# Binding the UPF0102 protein CC_0143 with a helical minibinder

Target, CC_0143: MAAGVRQSRGTAARKVGRRAEVIAALWLMAKGYRILGFRLATPLGEIDLLAQRGKVLAVVEVKQRTTIEDALDAVKPTQRERLRRAATHLAAHRAGLRDLLVRLDLIAMAPGRPPRHLPDAWGGA

Starting binder, 64 residues: MPRSRREKRAAFAREMLKIDERFGPSPLAADADPDDPEYLEAMRERHEAFEDAYRRIMDGDDDA

Structure prediction before any mutation:
């Protein structure tokens, strides 16, 4: 079983959380993604990262957890649905993004380990 | 004198943080109307800032 590491968030983690999201963005750029947004506030919730590669518009959630299972559980089903709708709505209002396939991804992070990028982490659900 | 891709990514990440600080915590709550003109304009401005930074830093064209 892959050792996906989760880091708990506390009061100080608000600023550390942004650092984790920057590291995740660097990881995505190294994989060929174009970063289109960072910590986007939308009426349906905050999107940690919005990125594009090819015909995919990835809505990426970054979680610091010790295991992949904990990172997956940190994003609740209602939040998943809201994030997909937020990205779809945002894409509909920007030329060049309208035809992209919205995909909800997870990046799981732990100190001292490389990020774990799980494309389509919840299987479209 | 072109920067390496690694150097460009690092420079873009720094610019990403500056954009986040410039726009700050958005006052738009999750309950706001997604068709609110102020929200749409703020999102457009933020997106354009990312496009401008990408073009300047990642595209590697110094004349742009």
């Amino acid at each position: 079983m892959a050792a996906g590491v989760r880091q708990s968030r506390g009061t100080a983690a608000r600023k550390v959380g942004r650092r984790a999201e920057v590291i995740a963005a660097l990881w995505l750029m190294a994989k060929g993604y174009r970063i289109l947004g960072f910590r986007l506030a939308t009426p349906l919730g905050e999107i940690d990262l919005l990125a594009q590669r090819g015909k995919v518009l990835a809505v990426v959630e970054v979680k610091q957890r010790t295991t992949i299972e904990d990172a997956l559980d940190a994003v609740k089903p209602t939040q998943r649905e809201r994030l997909r709708r937020a990205a779809t709505h945002l894409a509909a209002h920007r030329a060049g993004l309208r035809d992209l396939l919205v995909r909800l991804d997870l990046i799981a992070m732990a100190p001292g380990r490389p990020p774990r990028h799980l494309p389509d982490a919840w299987g479209g659900a | 004198m072109p920067r390496s891709r690694r150097e460009k990514r690092a420079a873009f990440a720094r610019e990403m943080l500056k954009i986040d600080e410039r726009f700050g915590p958005s006052p738009l709550a999750a309950d706001a109307d997604p068709d609110d003109p102020e929200y749409l304009e703020a999102m457009r401005e933020r997106h354009e800032a990312f496009e401008d930074a990408y073009r300047r830093i990642m595209d590697g064209d110094d004349d742009a």

The site spans helix, strand and loop. On the target, V22, A25, L26 and M29 form a nonpolar helical face beside R14 and R18. Strand residues R34 through F38 and L40 lead to a loop bearing P43, next to a helix carrying H89, L90 and H93, followed by R94. The binder covers this surface with two helices and their connecting loop.

Structures and effects on binding are all computed, so they are plausible estimates rather than measurements. Each round edits the parent sequence, the best design up to that point.

## 1. Position 21

The edit E to D at position 21, in the binder's first helix, is predicted to improve binding. Both acids form a salt bridge with target R18, so the contacts alone do not explain the gain. The shorter aspartate may hold the same charge in place with less flexibility to lose. D21 enters the parent sequence.

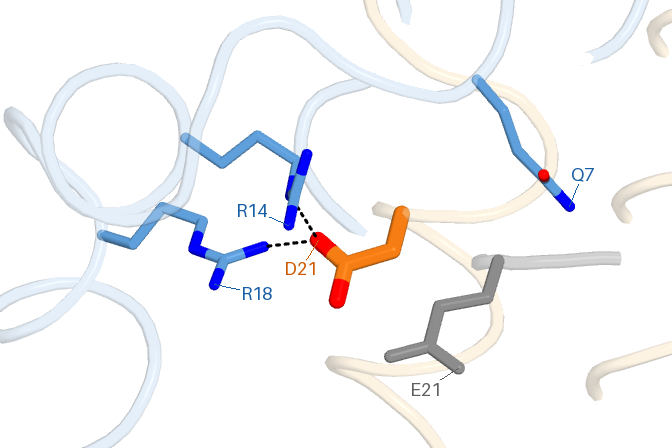
E to D at position 21 with target Q7, R14 and R18, showing the old side chain in gray, the new one in orange and target residues in blue. Here and below, any dashes link polar atoms that lie close in one sampled model; the text goes by what most predictions agree on, which may be fewer bonds.

## 2. Positions 21 and 35

Together, D to Q at position 21 and D to E at position 35 are expected to reduce affinity sharply. Neutral Q21 loses the salt bridge to target R18 and finds no lasting partner. In the loop, E35 keeps the hydrogen bond to target H89 and also reaches H93. The lost charge pair is the likelier cause, though neither edit is tested alone. Both are dropped.

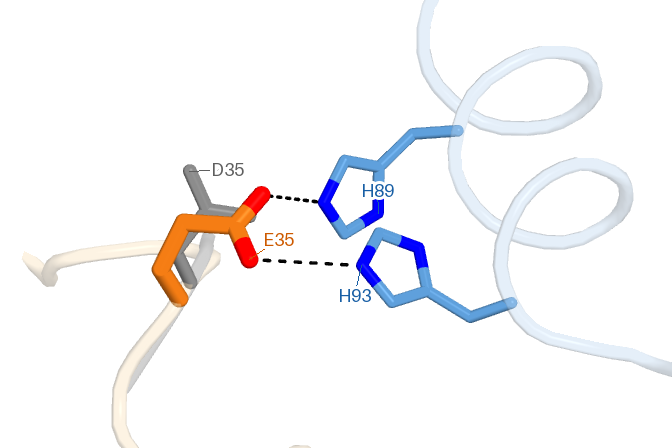
D to E at position 35, with target H89 and H93.

## 3. Positions 9 and 34

Combining R to M at position 9 with P to I at position 34 gives a much poorer predicted binder. In the first helix, M9 meets target L26 in place of M29 and A30, while I34 keeps proline's contacts with target P43 and H89. Binder Y54 gains target M29, and binder D59 pairs with target R34. These contacts offer no clear reason for the decline, and the parent sequence stands.

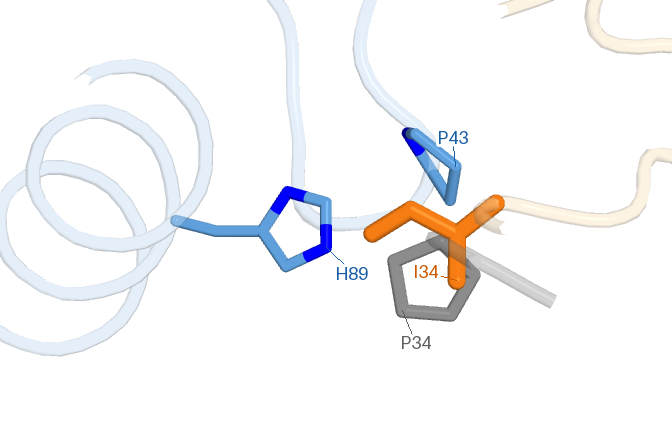
P to I at position 34, with target P43 and H89.

## 4. Positions 34 and 43

With P to L at position 34 and M to Q at position 43, the design is expected to gain affinity. L34 retains target P43 and H89 and extends to L44 and A86. Leucine branches farther from the backbone than isoleucine, which may help it fill this patch.

In the second helix, Q43 keeps contact with target L90 and a backbone hydrogen bond to R94, but gives up target L40. Binder L28 gains target T42, while binder L40 leaves target H93. The edits share the credit, and both are kept.

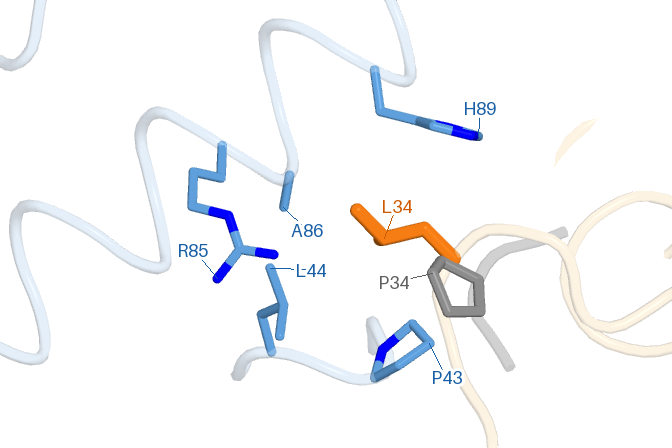
P to L at position 34, with target P43, L44, R85, A86 and H89.

## 5. Positions 13 and 54

The pair A to G at position 13 and Y to F at position 54 is predicted to impair binding severely. A13 rests against target L26, whereas G13 only grazes V22 and L26. F54 stays beside target R34 and adds M29, and binder D59 pairs with R34. Glycine removes a methyl group and tends to destabilize helices, but the missing tyrosine hydroxyl could also matter. Neither edit is retained.

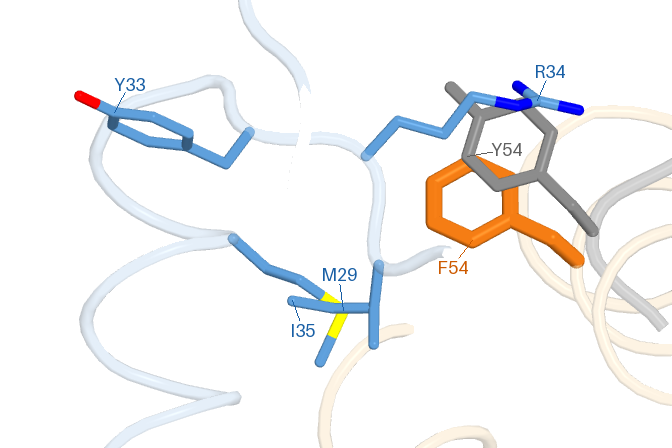
Y to F at position 54, with target M29, Y33, R34 and I35.

## 6. Positions 9, 47 and 50

This round makes R to M at position 9, H to L at position 47 and F to Q at position 50, and predicted binding is essentially unchanged. M9 adds target L26 to M29 and A30. L47 adds target L40 and L90 to R94, and binder E51 forms a salt bridge with R94.

However, the F50 ring lies along target I35 through F38, and Q50 keeps only L36. Gains and losses may cancel, and the parent sequence stays.

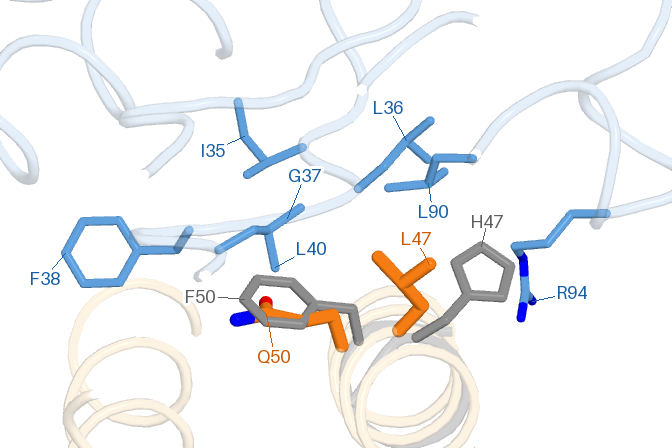
H to L at position 47 and F to Q at position 50, with target I35 through F38, L40, L90 and R94.

## 7. Positions 12 and 39

Making F to L at position 12 and Y to R at position 39 yields a far poorer predicted binder. In the parent sequence, F12 covers target M29 and I35, and Y39 lies against target T42 and P43. The variant cannot be placed reliably on the target, so its contacts are unknown. Losing broad aromatic surfaces in both helices is a plausible cause, and the edits are discarded.

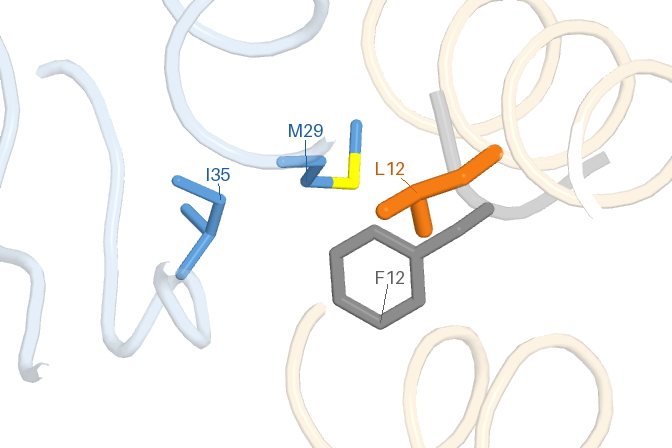
F to L at position 12, with target M29 and I35.

## 8. Positions 9, 31 and 47

The edits R to M at position 9, D to G at position 31 and H to L at position 47 are expected to enhance affinity. M9 again spans target L26, M29 and A30, and L47 reaches target L40, L90 and R94, placing nonpolar side chains on largely nonpolar patches. Loop position 31 has no persistent target contact before or after.

Binder R5 gains a hydrogen bond to the backbone of target M29, binder Q43 meets target L40, and binder E51 pairs with target R94. F50 loses target I35. Comparison with round 6 suggests that keeping the F50 ring matters, although G31 could also contribute. All three edits are carried forward.

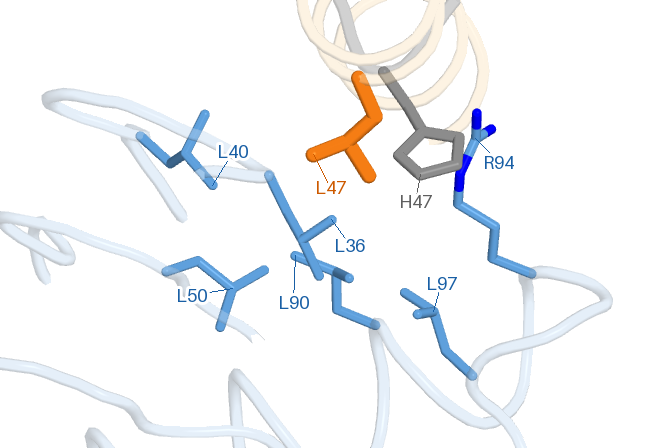
H to L at position 47, with target L36, L40, L50, L90, R94 and L97.

## 9. Positions 4, 55 and 63

After S to T at position 4, R to E at position 55 and D to A at position 63, expected affinity is about the same. None of the original residues holds the target, and of the replacements only E55 brushes it, at R34. Binder Y54 loses target I35. These peripheral positions appear tolerant, but the edits are not adopted.

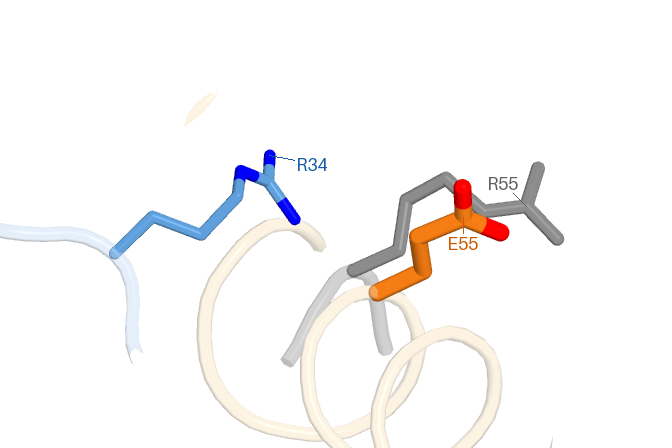
R to E at position 55, with target R34.

## 10. Positions 16, 39 and 54

Jointly, M to F at position 16, Y to M at position 39 and Y to D at position 54 are predicted to impair binding greatly. No dependable binding arrangement emerges. In the parent sequence, M16 fits among target V22, A25 and F38, where a rigid ring may be too bulky. Y54 by now touches target M29, R34 and I35 and hydrogen-bonds to the Y33 backbone, a reach aspartate lacks. The Y39 ring is also gone, so the cause is unresolved. The parent sequence remains.

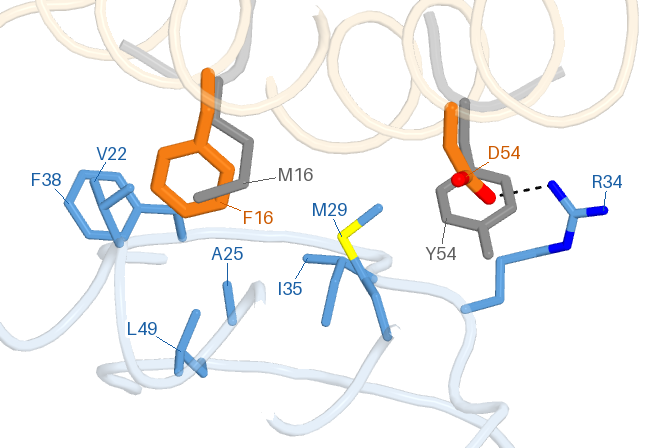
M to F at position 16 and Y to D at position 54, with target V22, A25, M29, R34, I35 and F38.

## 11. Positions 20, 40 and 54

The set D to E at position 20, L to E at position 40 and Y to E at position 54 is expected to reduce affinity. D20 forms salt bridges with target R14, R18 and R39, of which E20 keeps only that to R18. Binder L40, back against target H93 in the parent sequence, becomes a glutamate that merely skims H89. E54 retains only target R34, and the binder's M58 and D59 lose target M29 and R34, respectively.

Even on an arginine-rich surface, added acid seems a poor substitute for fit. The set is dropped.

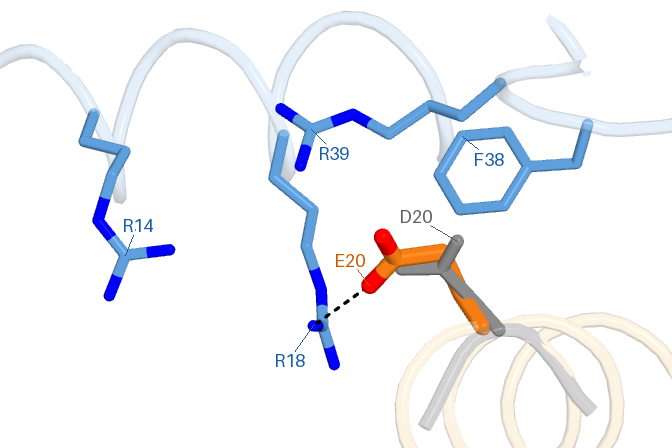
D to E at position 20, with target R14, R18, F38 and R39.

## 12. Positions 13 and 25

Introducing A to L at position 13 and P to V at position 25 leaves predicted binding roughly level. L13 extends from target L26 to V22 and M29, while V25 loses proline's marginal contact with target R14. Binder Y54 gives up target I35 and its hydrogen bond to the Y33 backbone, perhaps offsetting the gain. Position 13 appears to have room for more than alanine, but the parent sequence is kept.

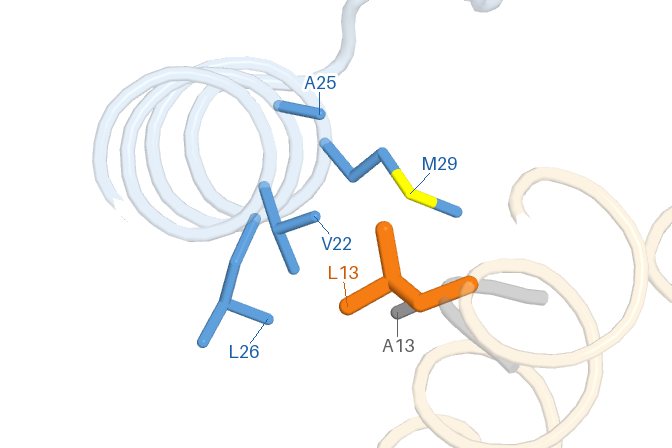
A to L at position 13, with target V22, A25, L26 and M29.

## 13. Positions 34, 47 and 59

A variant with L to G at position 34, L to H at position 47 and D to E at position 59 is a much poorer predicted binder. G34 leaves target L44 and A86 and scarcely reaches P43 and H89, and neighboring D35 loses its hydrogen bond to H89. H47 hydrogen-bonds to target R94 but abandons target L40 and L90. E59 preserves the salt bridge to target R34. The lost leucine contacts probably dominate, and no edit is kept.

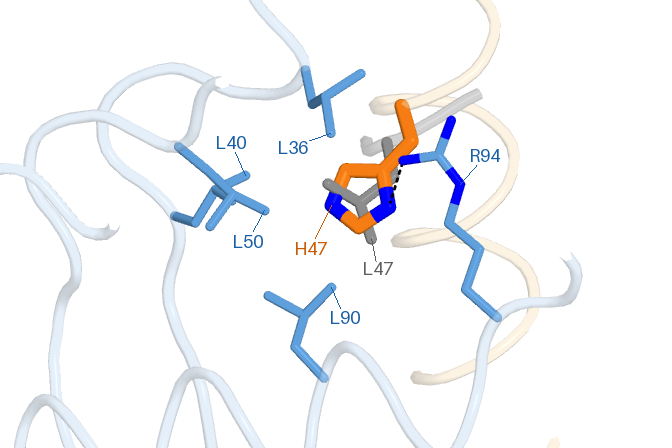
L to H at position 47, with target L36, L40, L50, L90 and R94.

## 14. Positions 17 and 47

Pairing L to E at position 17 with L to K at position 47 is expected to reduce affinity steeply. The modelled complex is too uncertain to assign contacts. In the parent sequence, L17 sits against target R18, V22 and F38. Both edits put charge where leucine covers nonpolar surface, and K47 might also repel target R94. Both leucines stay.

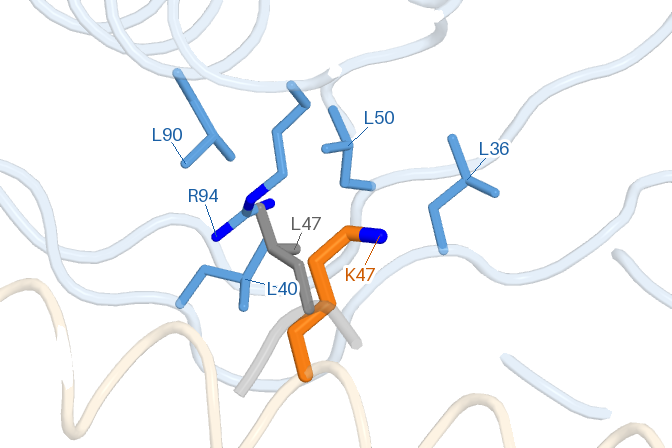
L to K at position 47, with target L36, L40, L50, L90 and R94.

## 15. Positions 9, 33 and 46

The combination of M to L at position 9, D to S at position 33 and R to I at position 46 is predicted to impair binding markedly. L9 keeps target L26 and M29 but misses A30. Position 33 stays at the fringe of target P43, and I46 hardly reaches target L40, which R46 lies against.

Binder L17 also loses target F38, and Q43 loses target L40 and its hydrogen bond to the A41 backbone. The shorter, branched side chains may unsettle both helices at the interface. The edits are set aside.

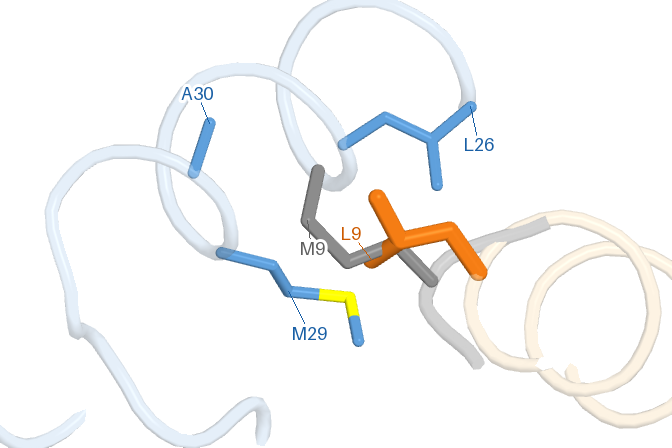
M to L at position 9, with target L26, M29 and A30.

## 16. Position 39

On its own, Y to P at position 39 gives a far poorer predicted binder. P39 meets target H93 instead of T42 and P43, while binder L34 loses target A86 and binder D35 loses its hydrogen bond to H89. Proline may distort the second helix, but the poor results with arginine and methionine here, albeit alongside other edits, suggest that the ring itself matters. Y39 is retained.

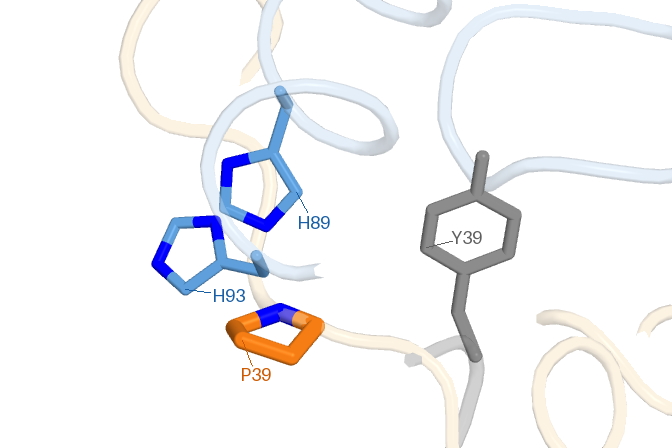
Y to P at position 39, with target H89 and H93 and the old binder superimposed on the new pose.

## What the target asks of a binder

The best design comes from round 8 and carries M9, D21, G31, L34, Q43 and L47. It is a far better predicted binder than the starting design, with a confidently modelled interface.

Final binder: MPRSRREKMAAFAREMLKIDDRFGPSPLAAGADLDDPEYLEAQRERLEAFEDAYRRIMDGDDDA

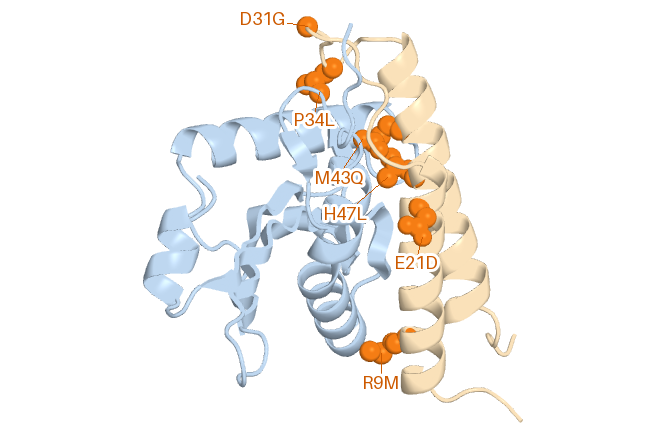
The final complex, with the target in pale blue, the binder in pale orange and side chains that differ from the start as orange spheres.

In the binder's first helix, the predictions favor nonpolar M9, F12, M16 and L17, with alanine or leucine at 13, over the target surface from V22 to A30 and the adjacent I35 and F38. Short acids at binder positions 20 and 21 suit the target's R14, R18 and R39.

In the loop and second helix, they favor leucine at 34 between target P43 and A86, and leucine at 47 against target L40 and L90. Aromatic Y39, F50 and Y54 cover the target's loop and strand. Binder D35, E51 and D59 supply polar links to target H89, R94 and R34.

The predictions disfavor glycine at 13 or 34, charge on the nonpolar patches, loss of the acid at 21, removal of the aromatic rings and proline at 39. Most of these preferences rest on combined edits, so they describe the interface as a whole more securely than any single position.